A minibinder against an exopolysaccharide biosynthesis protein

Picture a histidine, a polar ring that can give or accept a hydrogen bond, standing among the greasy side chains of a helix. That helix lies near the end of our target, an exopolysaccharide biosynthesis protein from Senegalia massiliensis, and facing it is a three-helix minibinder of 68 residues.

Here is the target: MERIVSSLSKGNIWREHLLILVLCGTQKQQFSRIIEMAELLYKFDNEIIVQNGHTKYESNKVRLLDFISSEKLENYYEKADIILTHGGTGSIMTGIRNRKPVIAVPRLEKFHEHVDDHQTEIVHKLSELGYIISCNSLIKSDIVNCYNKAMSFQPNNDPIYSKIHEMISTILNKDN

And here is the starting binder: SDMENTLKLKDIKDAVQANAGGVTLEALEELLRLLRSWYRSTDDPQMADVLRFQIRRVEAKIREMRAQ

Folding the sequences together gives this model.
Amino acid sequence: MERIVSSLSKGNIWREHLLILVLCGTQKQQFSRIIEMAELLYKFDNEIIVQNGHTKYESNKVRLLDFISSEKLENYYEKADIILTHGGTGSIMTGIRNRKPVIAVPRLEKFHEHVDDHQTEIVHKLSELGYIISCNSLIKSDIVNCYNKAMSFQPNNDPIYSKIHEMISTILNKDN
Amino acid sequence: SDMENTLKLKDIKDAVQANAGGVTLEALEELLRLLRSWYRSTDDPQMADVLRFQIRRVEAKIREMRAQ
């Protein structure tokens, strides 16, 4: 409701500007691939802000963040329309906590982005459960598809409470 | 957090699967340990209420089995 109401008033002018927050993670390996993915979504009416960590990058389509506090980063999470993040649990969790669409791109060993492919496991699991969108392609049509999913994404109304009840009921009802 | 809940739910799922052949007192005690740990760590009031209810159910089952 608030997004829709904002689009019709003077305070809603910048609602026509999407904010994409890109999180490369804190690993020392370069992860320019995720920033390249974000650039494929660039339009004059989009803003792309990157917490680049150790990743070196130059572009007139993105704004790389200087050293910023956790508080300032949290403010960007709150303002973001889409979170595009590496497969780190902290970054994913913060996006979910802020109820934002999260597109996760796991760092891969084959691109020398990580020592192994461990991030793929958590990204796959959370995507299966409906908490996030997994995206792992530099093909523009695939990235646009992930973007469209994010723009229509309703955070999973997590049935975790009923899942807990069902699982406990199952064990309590079994015979010895 | 949603991530923490996912990981804790996985722990519960694994404990339930370990009991596929039947319920034992040892399995219920392990389940109770996991639920209590989650209850102590959660900052979600609704989750705390849900976990407290399930803890009471498991405790009742354990008492029932010990009385046999």
């Amino acid at each position: 409701m608030e997004r829709i109401v904002s689009s019709l008033s003077k305070g809603n002018i910048w609602r026509e500007h999407l904010l994409i927050l890109v999180l490369c993670g804190t690993q020392k390996q370069q992860f320019s691939r995720i920033i390249e993915m974000a650039e494929l979504l660039y339009k004059f009416d989009n803003e792309i802000i990157v917490q680049n960590g150790h990743t070196k990058y130059e572009s007139n389509k993105v704004r790389l963040l200087d050293f910023i506090s956790s508080e300032k980063l949290e403010n960007y999470y709150e303002k973001a329309d889409i979170i595009l993040t590496h497969g780190g649990t902290g970054s994913i969790m913060t996006g979910i906590r802020n109820r934002k669409p999260v597109i996760a791109v796991p760092r891969l060993e084959k691109f020398h982005e990580h020592v192994d492919d461990h991030q793929t496991e958590i990204v796959h699991k959370l995507s299966e459960l409906g908490y996030i969108i997994s995206c792992n392609s530099l093909i523009k049509s695939d990235i646009v598809n992930c973007y469209n999913k994010a723009m229509s994404f309703q955070p999973n109304n997590d049935p975790i409470y009923s899942k807990i009840h069902e699982m406990i009921s199952t064990i309590l009802n079994k015979d010895n | 957090s949603d991530m923490e809940n996912t990981l804790k739910l996985k722990d519960i799922k694994d404990a339930v699967q370990a009991n596929a052949g039947g319920v034992t007192l040892e399995a219920l005690e392990e389940l109770l340990r996991l639920l209590r740990s989650w209850y102590r760590s959660t900052d979600d009031p609704q989750m705390a209420d849900v976990l407290r209810f399930q803890i009471r159910r498991v405790e009742a089952k354990i008492r029932e089995m010990r009385a046999q």

Every structure and outcome you will hear about is a model's prediction, untested by experiment. The histidine is the target's His165. All changes are in the binder, and every residue I name with a number above 68 belongs to the target.

We begin in the binder's third helix. Gln54→Glu, compared with the starting design, is predicted to enhance affinity for the target. The glutamine hydrogen-bonds to target His165 and rests against Ile168. Glutamate keeps both contacts and also lies against the histidine, perhaps because a carboxylate suits that ring better. The pose shifts too, bringing binder Leu7 onto target Lys125 and Leu126, so the gain may not be purely local. This mutant becomes the running best.

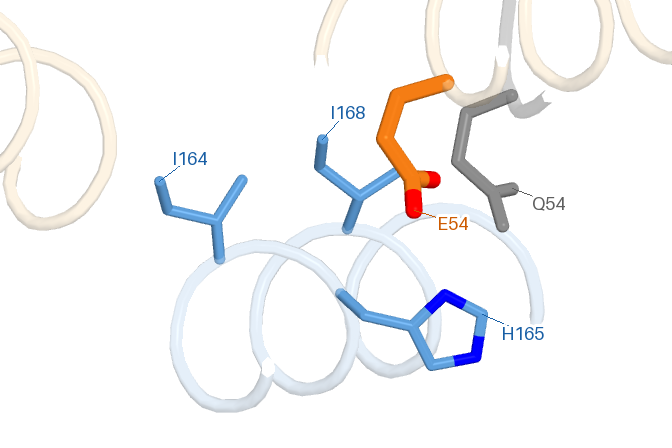
Gln54→Glu beside Ile164, His165 and Ile168, with the old side chain in gray, the new one in orange and target residues in blue. Only one of the repeated predictions is pictured each time, with dashes for its possible hydrogen bonds; only those that persist from model to model count as bonds in the text.

Now we combine Lys13→Tyr in the first helix with Gln46→Arg and Val58→Ala in the third. The predicted verdict on binding: worsened. Beforehand, Lys13 lies across target Met167, Thr170 and Ile171, Gln46 leans on Tyr161, and Val58 grazes Ile168 and Leu172. The mutant cannot be placed reliably, so we have no new contacts to read and cannot single out a culprit. We keep none of these changes.

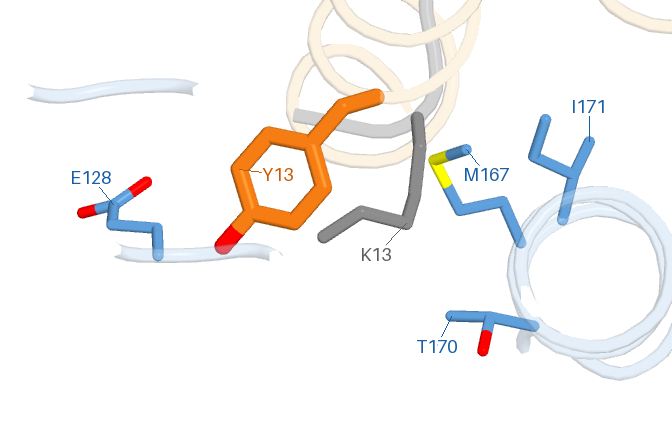
Lys13→Tyr, with the mutant laid onto the earlier pose, near target Glu128, Met167, Thr170 and Ile171.

The modelled affinity conferred by Arg57→Glu, in the third helix, trails that of the running best. Arginine reaches out to hydrogen-bond with target His165 and Ser169 while lying against Leu172. Glutamate loses those bonds and only brushes the leucine. The position seems to need a long hydrogen-bond donor, and arginine stays.

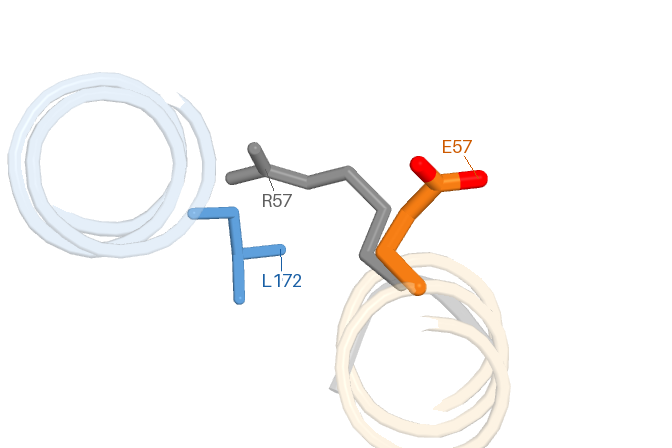
Arg57→Glu near target Leu172, with the old binder laid onto the new pose.

Thr6→Ile and Gln17→Met in the first helix, together with Gln46→Arg, are expected to leave the binder's hold on the target tighter. Threonine only skims a hydrophobic patch, whereas isoleucine settles against target Ile164. Methionine keeps the glutamine's contact with Thr170 and adds Lys174. Arginine still leans on Tyr161 and forms a salt bridge with Asp158. Each is plausible chemistry, but the credit belongs to the group, and all three enter the running best.

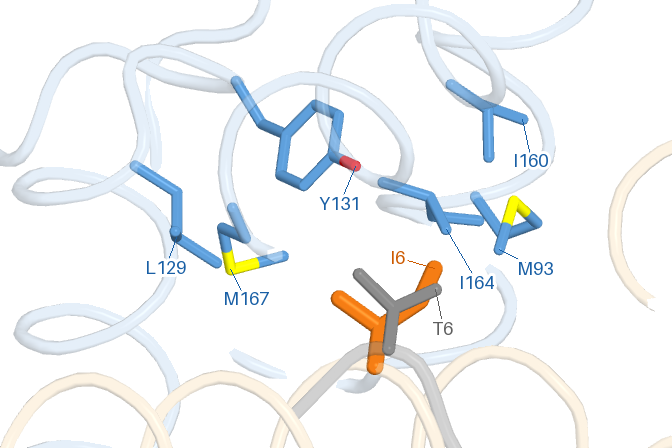
Thr6→Ile among target Met93, Leu129, Tyr131, Ile160, Ile164 and Met167.

Binding-wise, the Lys10→Arg mutant, in the first helix, is predicted to be essentially unchanged. Lysine lies along target Lys125, Glu128 and Leu129 and makes a salt bridge with the glutamate. Arginine turns to Met167 instead, and binder Asp2 and Asp11 lose their salt bridges as well. The contacts don't explain why this costs so little. We stay with lysine.

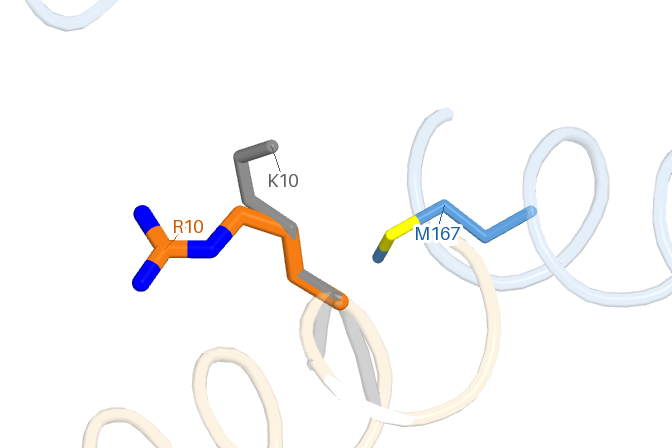
Lys10→Arg near target Met167, with the old binder laid onto the new pose.

The Ile6→Val mutant's affinity for the target is estimated to be lower than that of the running best. Both side chains touch target Ile164, but valine is a carbon shorter and presumably fills the hydrophobic patch less well. Elsewhere, binder Asp2 and Asp44 lose their salt bridges to target Arg97. Isoleucine remains.

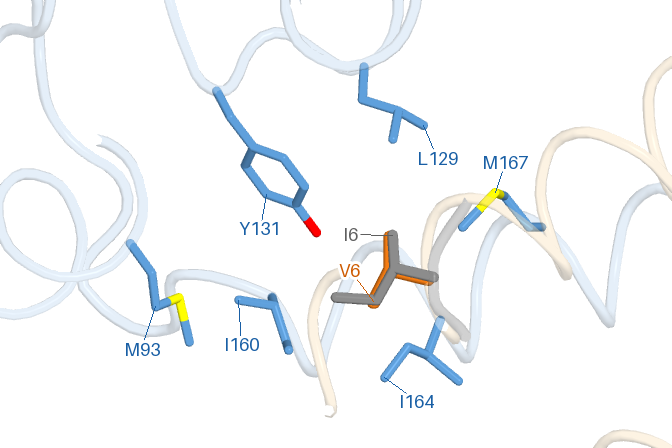
Ile6→Val amid target Met93, Leu129, Tyr131, Ile160, Ile164 and Met167.

Val58→Ala on its own, compared with the running best, is predicted to enhance affinity. Valine has only glancing contact with target Ile168 and Leu172, and alanine just grazes the leucine. Look at the neighbours, though: binder Leu31 now meets Ile168, and Val50 and Phe53 meet His165, although Arg57 gives up its bond to that histidine. A smaller side chain may let the helices settle more closely. We carry alanine forward.

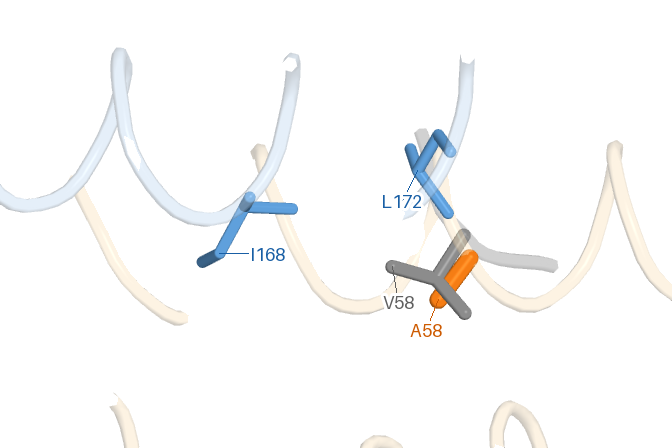
Val58→Ala beside target Ile168 and Leu172.

Next comes Leu9→Ile, in the first helix. The computed verdict on binding: greatly worsened. Leucine nestles against target Ile164, Met167 and Ile168. Isoleucine loses Ile164, and binder Asp44 loses its salt bridge to Arg97 and its snug contact with Tyr161. These side chains are isomers, so the likely issue is shape, with branching next to the backbone fitting poorly here. We keep leucine.

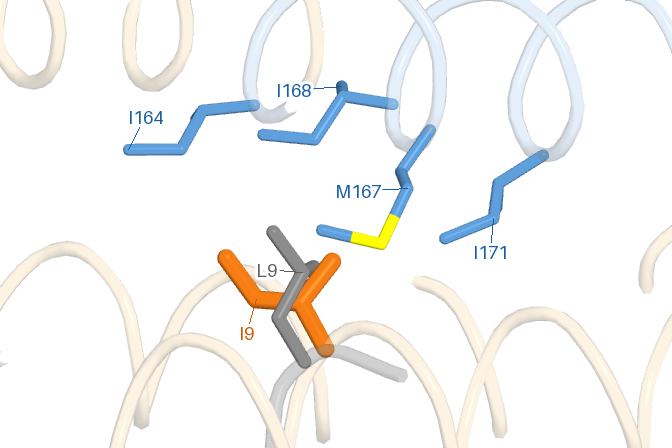
Leu9→Ile against target Ile164, Met167, Ile168 and Ile171.

The predicted affinity conferred by Lys10→Trp, Asp44→Val and Arg57→Val together falls far below that of the running best. Tryptophan spreads onto target Lys163 and Met167 but cannot keep the salt bridge to Glu128. In the loop before the third helix, valine loses the aspartate's salt bridge to Arg97 and hydrogen bond to Tyr161. Valine at 57 retains Leu172 but drops the bond to Ser169. The added greasy contact apparently cannot pay for the lost polar ones, though we cannot apportion the damage. The set is discarded.

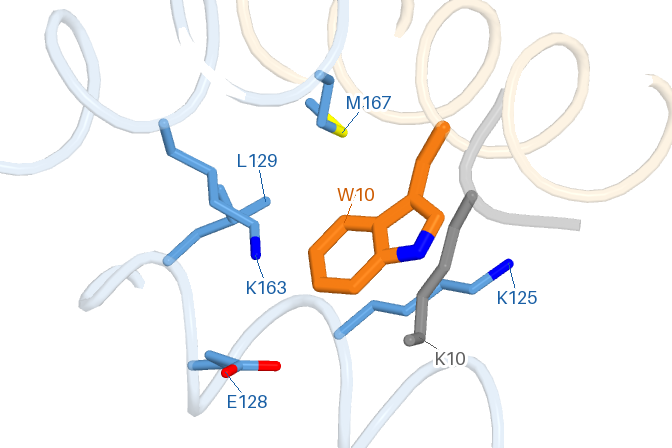
Lys10→Trp with target Lys125, Glu128, Leu129, Lys163 and Met167.

Ser37→Ala, in the second helix, is expected to leave the binder's hold looser than that of the running best. Neither serine nor alanine makes any lasting contact with the target, so the interface offers no explanation. Serine stays.

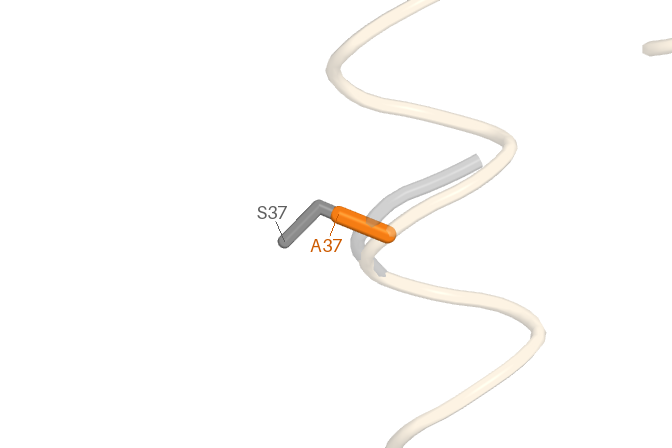
Ser37→Ala, with no target residue close enough to draw.

As for binding, the Val50→Pro mutant, in the third helix, is modelled as about unchanged. Valine touches target Tyr161 and His165, and proline only the tyrosine. Binder Asp44 and Arg46 let go of that tyrosine, while Glu54 picks it up and Arg57 regains its bond to His165. Those trades may cancel out, and we retain valine.

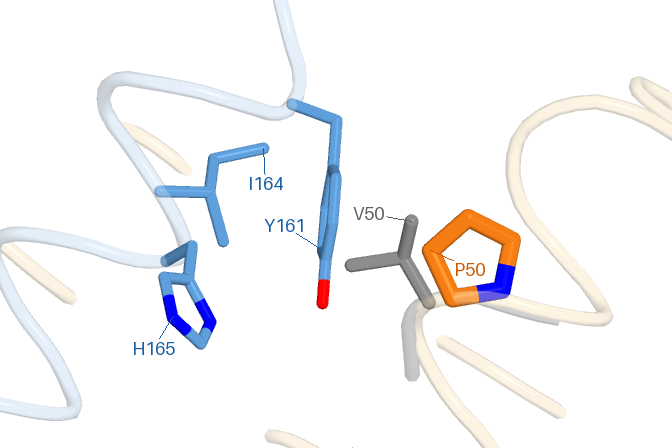
Val50→Pro beside target Tyr161, Ile164 and His165.

The Lys61→Ser mutant's affinity is estimated to be close to that of the running best. Late in the third helix, lysine lies against target Leu172 and hydrogen-bonds to its backbone, while serine hardly reaches it. This contact at the rim appears dispensable, but with no clear gain, lysine remains.

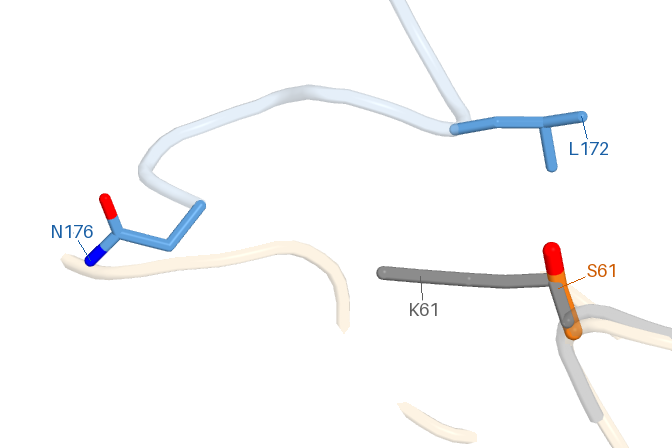
Lys61→Ser near target Leu172 and Asn176.

Glu54→Ser, compared with the running best, is predicted to reduce affinity sharply. Serine still touches target Ile168, but the hydrogen bond and close contact with His165 disappear, and binder Phe53 loses the histidine too. Glutamine and glutamate both span that distance, and serine is probably just too short. Glutamate stays.

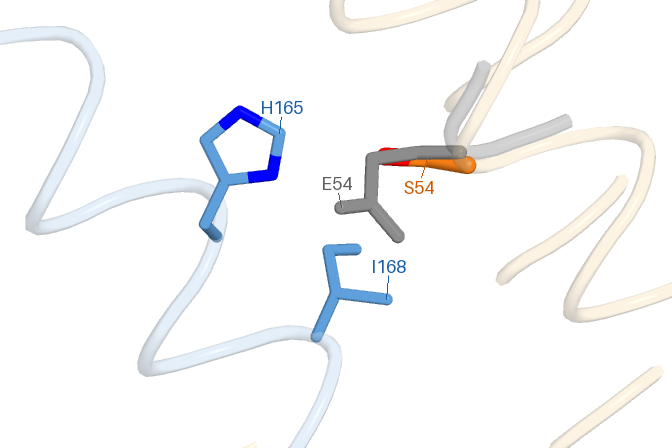
Glu54→Ser beside target His165 and Ile168.

Now take Ala20→Val, in the loop after the first helix, with Leu28→Lys and Leu35→Lys in the second. The predicted verdict on binding: much worsened. In the running best, Ala20 skims target Lys174, Leu28 lightly meets Ile171 and Leu172, and Leu35 sits on Ile168. No trustworthy arrangement emerges for the mutant. Putting charges into a greasy surface is a likely cause, although no change is tested alone. We drop all three.

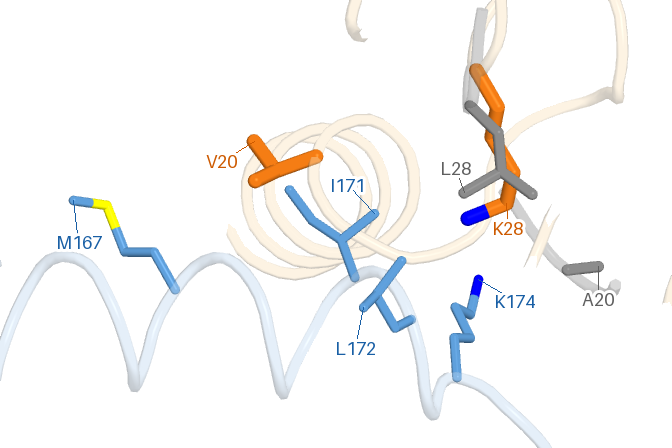
Leu28→Lys and Ala20→Val, with the mutant laid onto the earlier pose, near target Met167, Ile171, Leu172 and Lys174.

The computed affinity conferred by Phe53→Glu, in the third helix, exceeds that of the running best. Phenylalanine rests against target His165, whereas glutamate scarcely meets it, so the contacts don't account for the gain. Perhaps an acid near the histidine helps, or a polar side chain suits this edge better. This mutant becomes the running best.

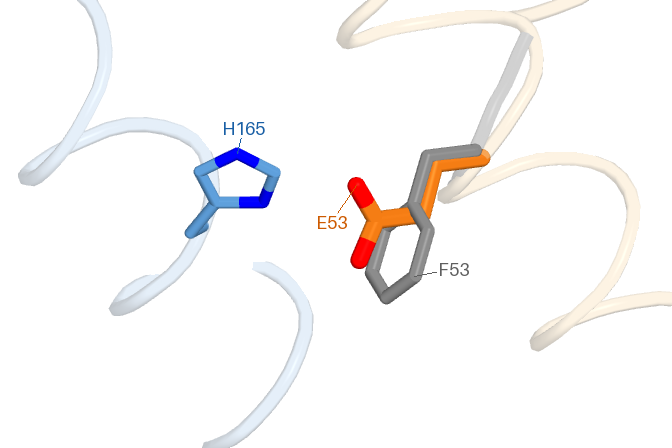
Phe53→Glu next to target His165.

Asp14→Phe, in the first helix, is expected to leave the hold on the target far looser. Aspartate sits near target Glu128, so you might think removing the like charge would help. But phenylalanine finds no stable partner, binder Asp2 loses its salt bridge to Arg97, and Met3 and Leu7 lose Thr89 and Ile122 respectively. The start of the helix seems to be unseated, and we keep aspartate.

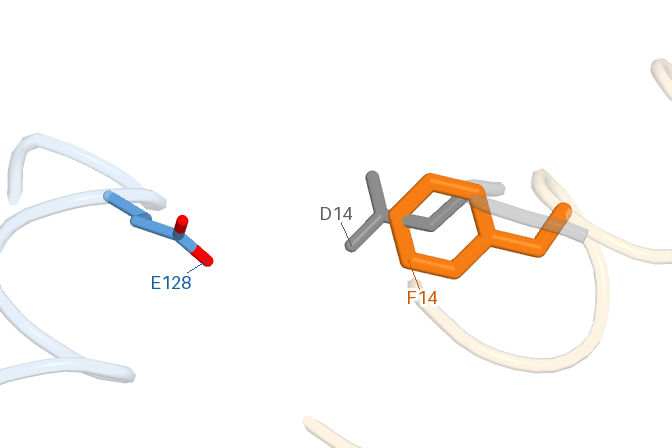
Asp14→Phe near target Glu128.

Binding-wise, the Met47→Glu mutant, early in the third helix, is predicted to be little changed. Methionine touches target Tyr161 and Ile164. Glutamate gives up the isoleucine but hydrogen-bonds to the tyrosine, while binder Asp44 loses its bonds to Tyr161 and Arg97. It looks like a roughly even exchange, and methionine remains.

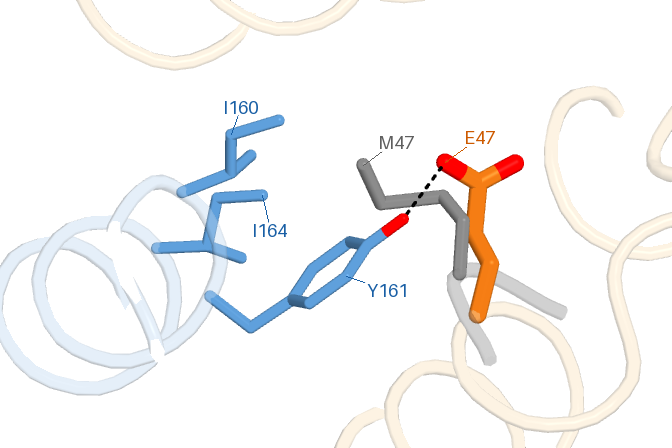
Met47→Glu with target Ile160, Tyr161 and Ile164.

So our best design carries Thr6→Ile, Gln17→Met, Gln46→Arg, Phe53→Glu, Gln54→Glu and Val58→Ala. It is predicted to bind far better than the starting design, with a confidently modelled interface.

Here is its sequence: SDMENILKLKDIKDAVMANAGGVTLEALEELLRLLRSWYRSTDDPRMADVLREEIRRAEAKIREMRAQ

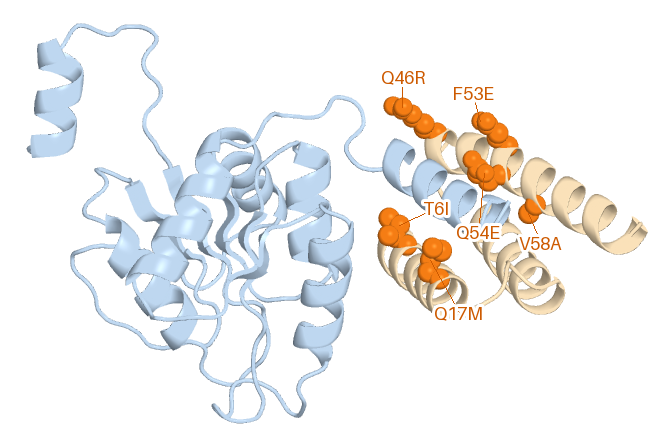
The whole final complex, with the target in pale blue, the binder in pale orange and the side chains that differ from the start as orange spheres.

What, then, does this target want? The predictions favor a well-fitted hydrophobic surface over its Ile164, Met167, Ile168 and Ile171. On the binder, that means leucine at 9 and isoleucine at 6, with Leu31, Leu35 and Trp38 alongside and a small alanine at 58 that may make room.

Around that surface, they favor polar side chains with enough reach: glutamate at 54 for the target's His165 and arginine at 57 for its Ser169. Glutamate is also preferred to phenylalanine at 53. Binder Asp44 and Arg46 pair with target Arg97 and Asp158, and Met17 covers Thr170 and Lys174, though none of these is tested alone. There is some freedom at 47, 50 and 61, and arginine can stand in for lysine at 10.

The predictions argue against shortening 6 or 54, isoleucine at 9, an acid at 57, phenylalanine at 14 and, for unclear reasons, alanine at 37. More tentatively, they warn against putting charges on the greasy face of the second helix, or trading the polar links for extra hydrophobic contact.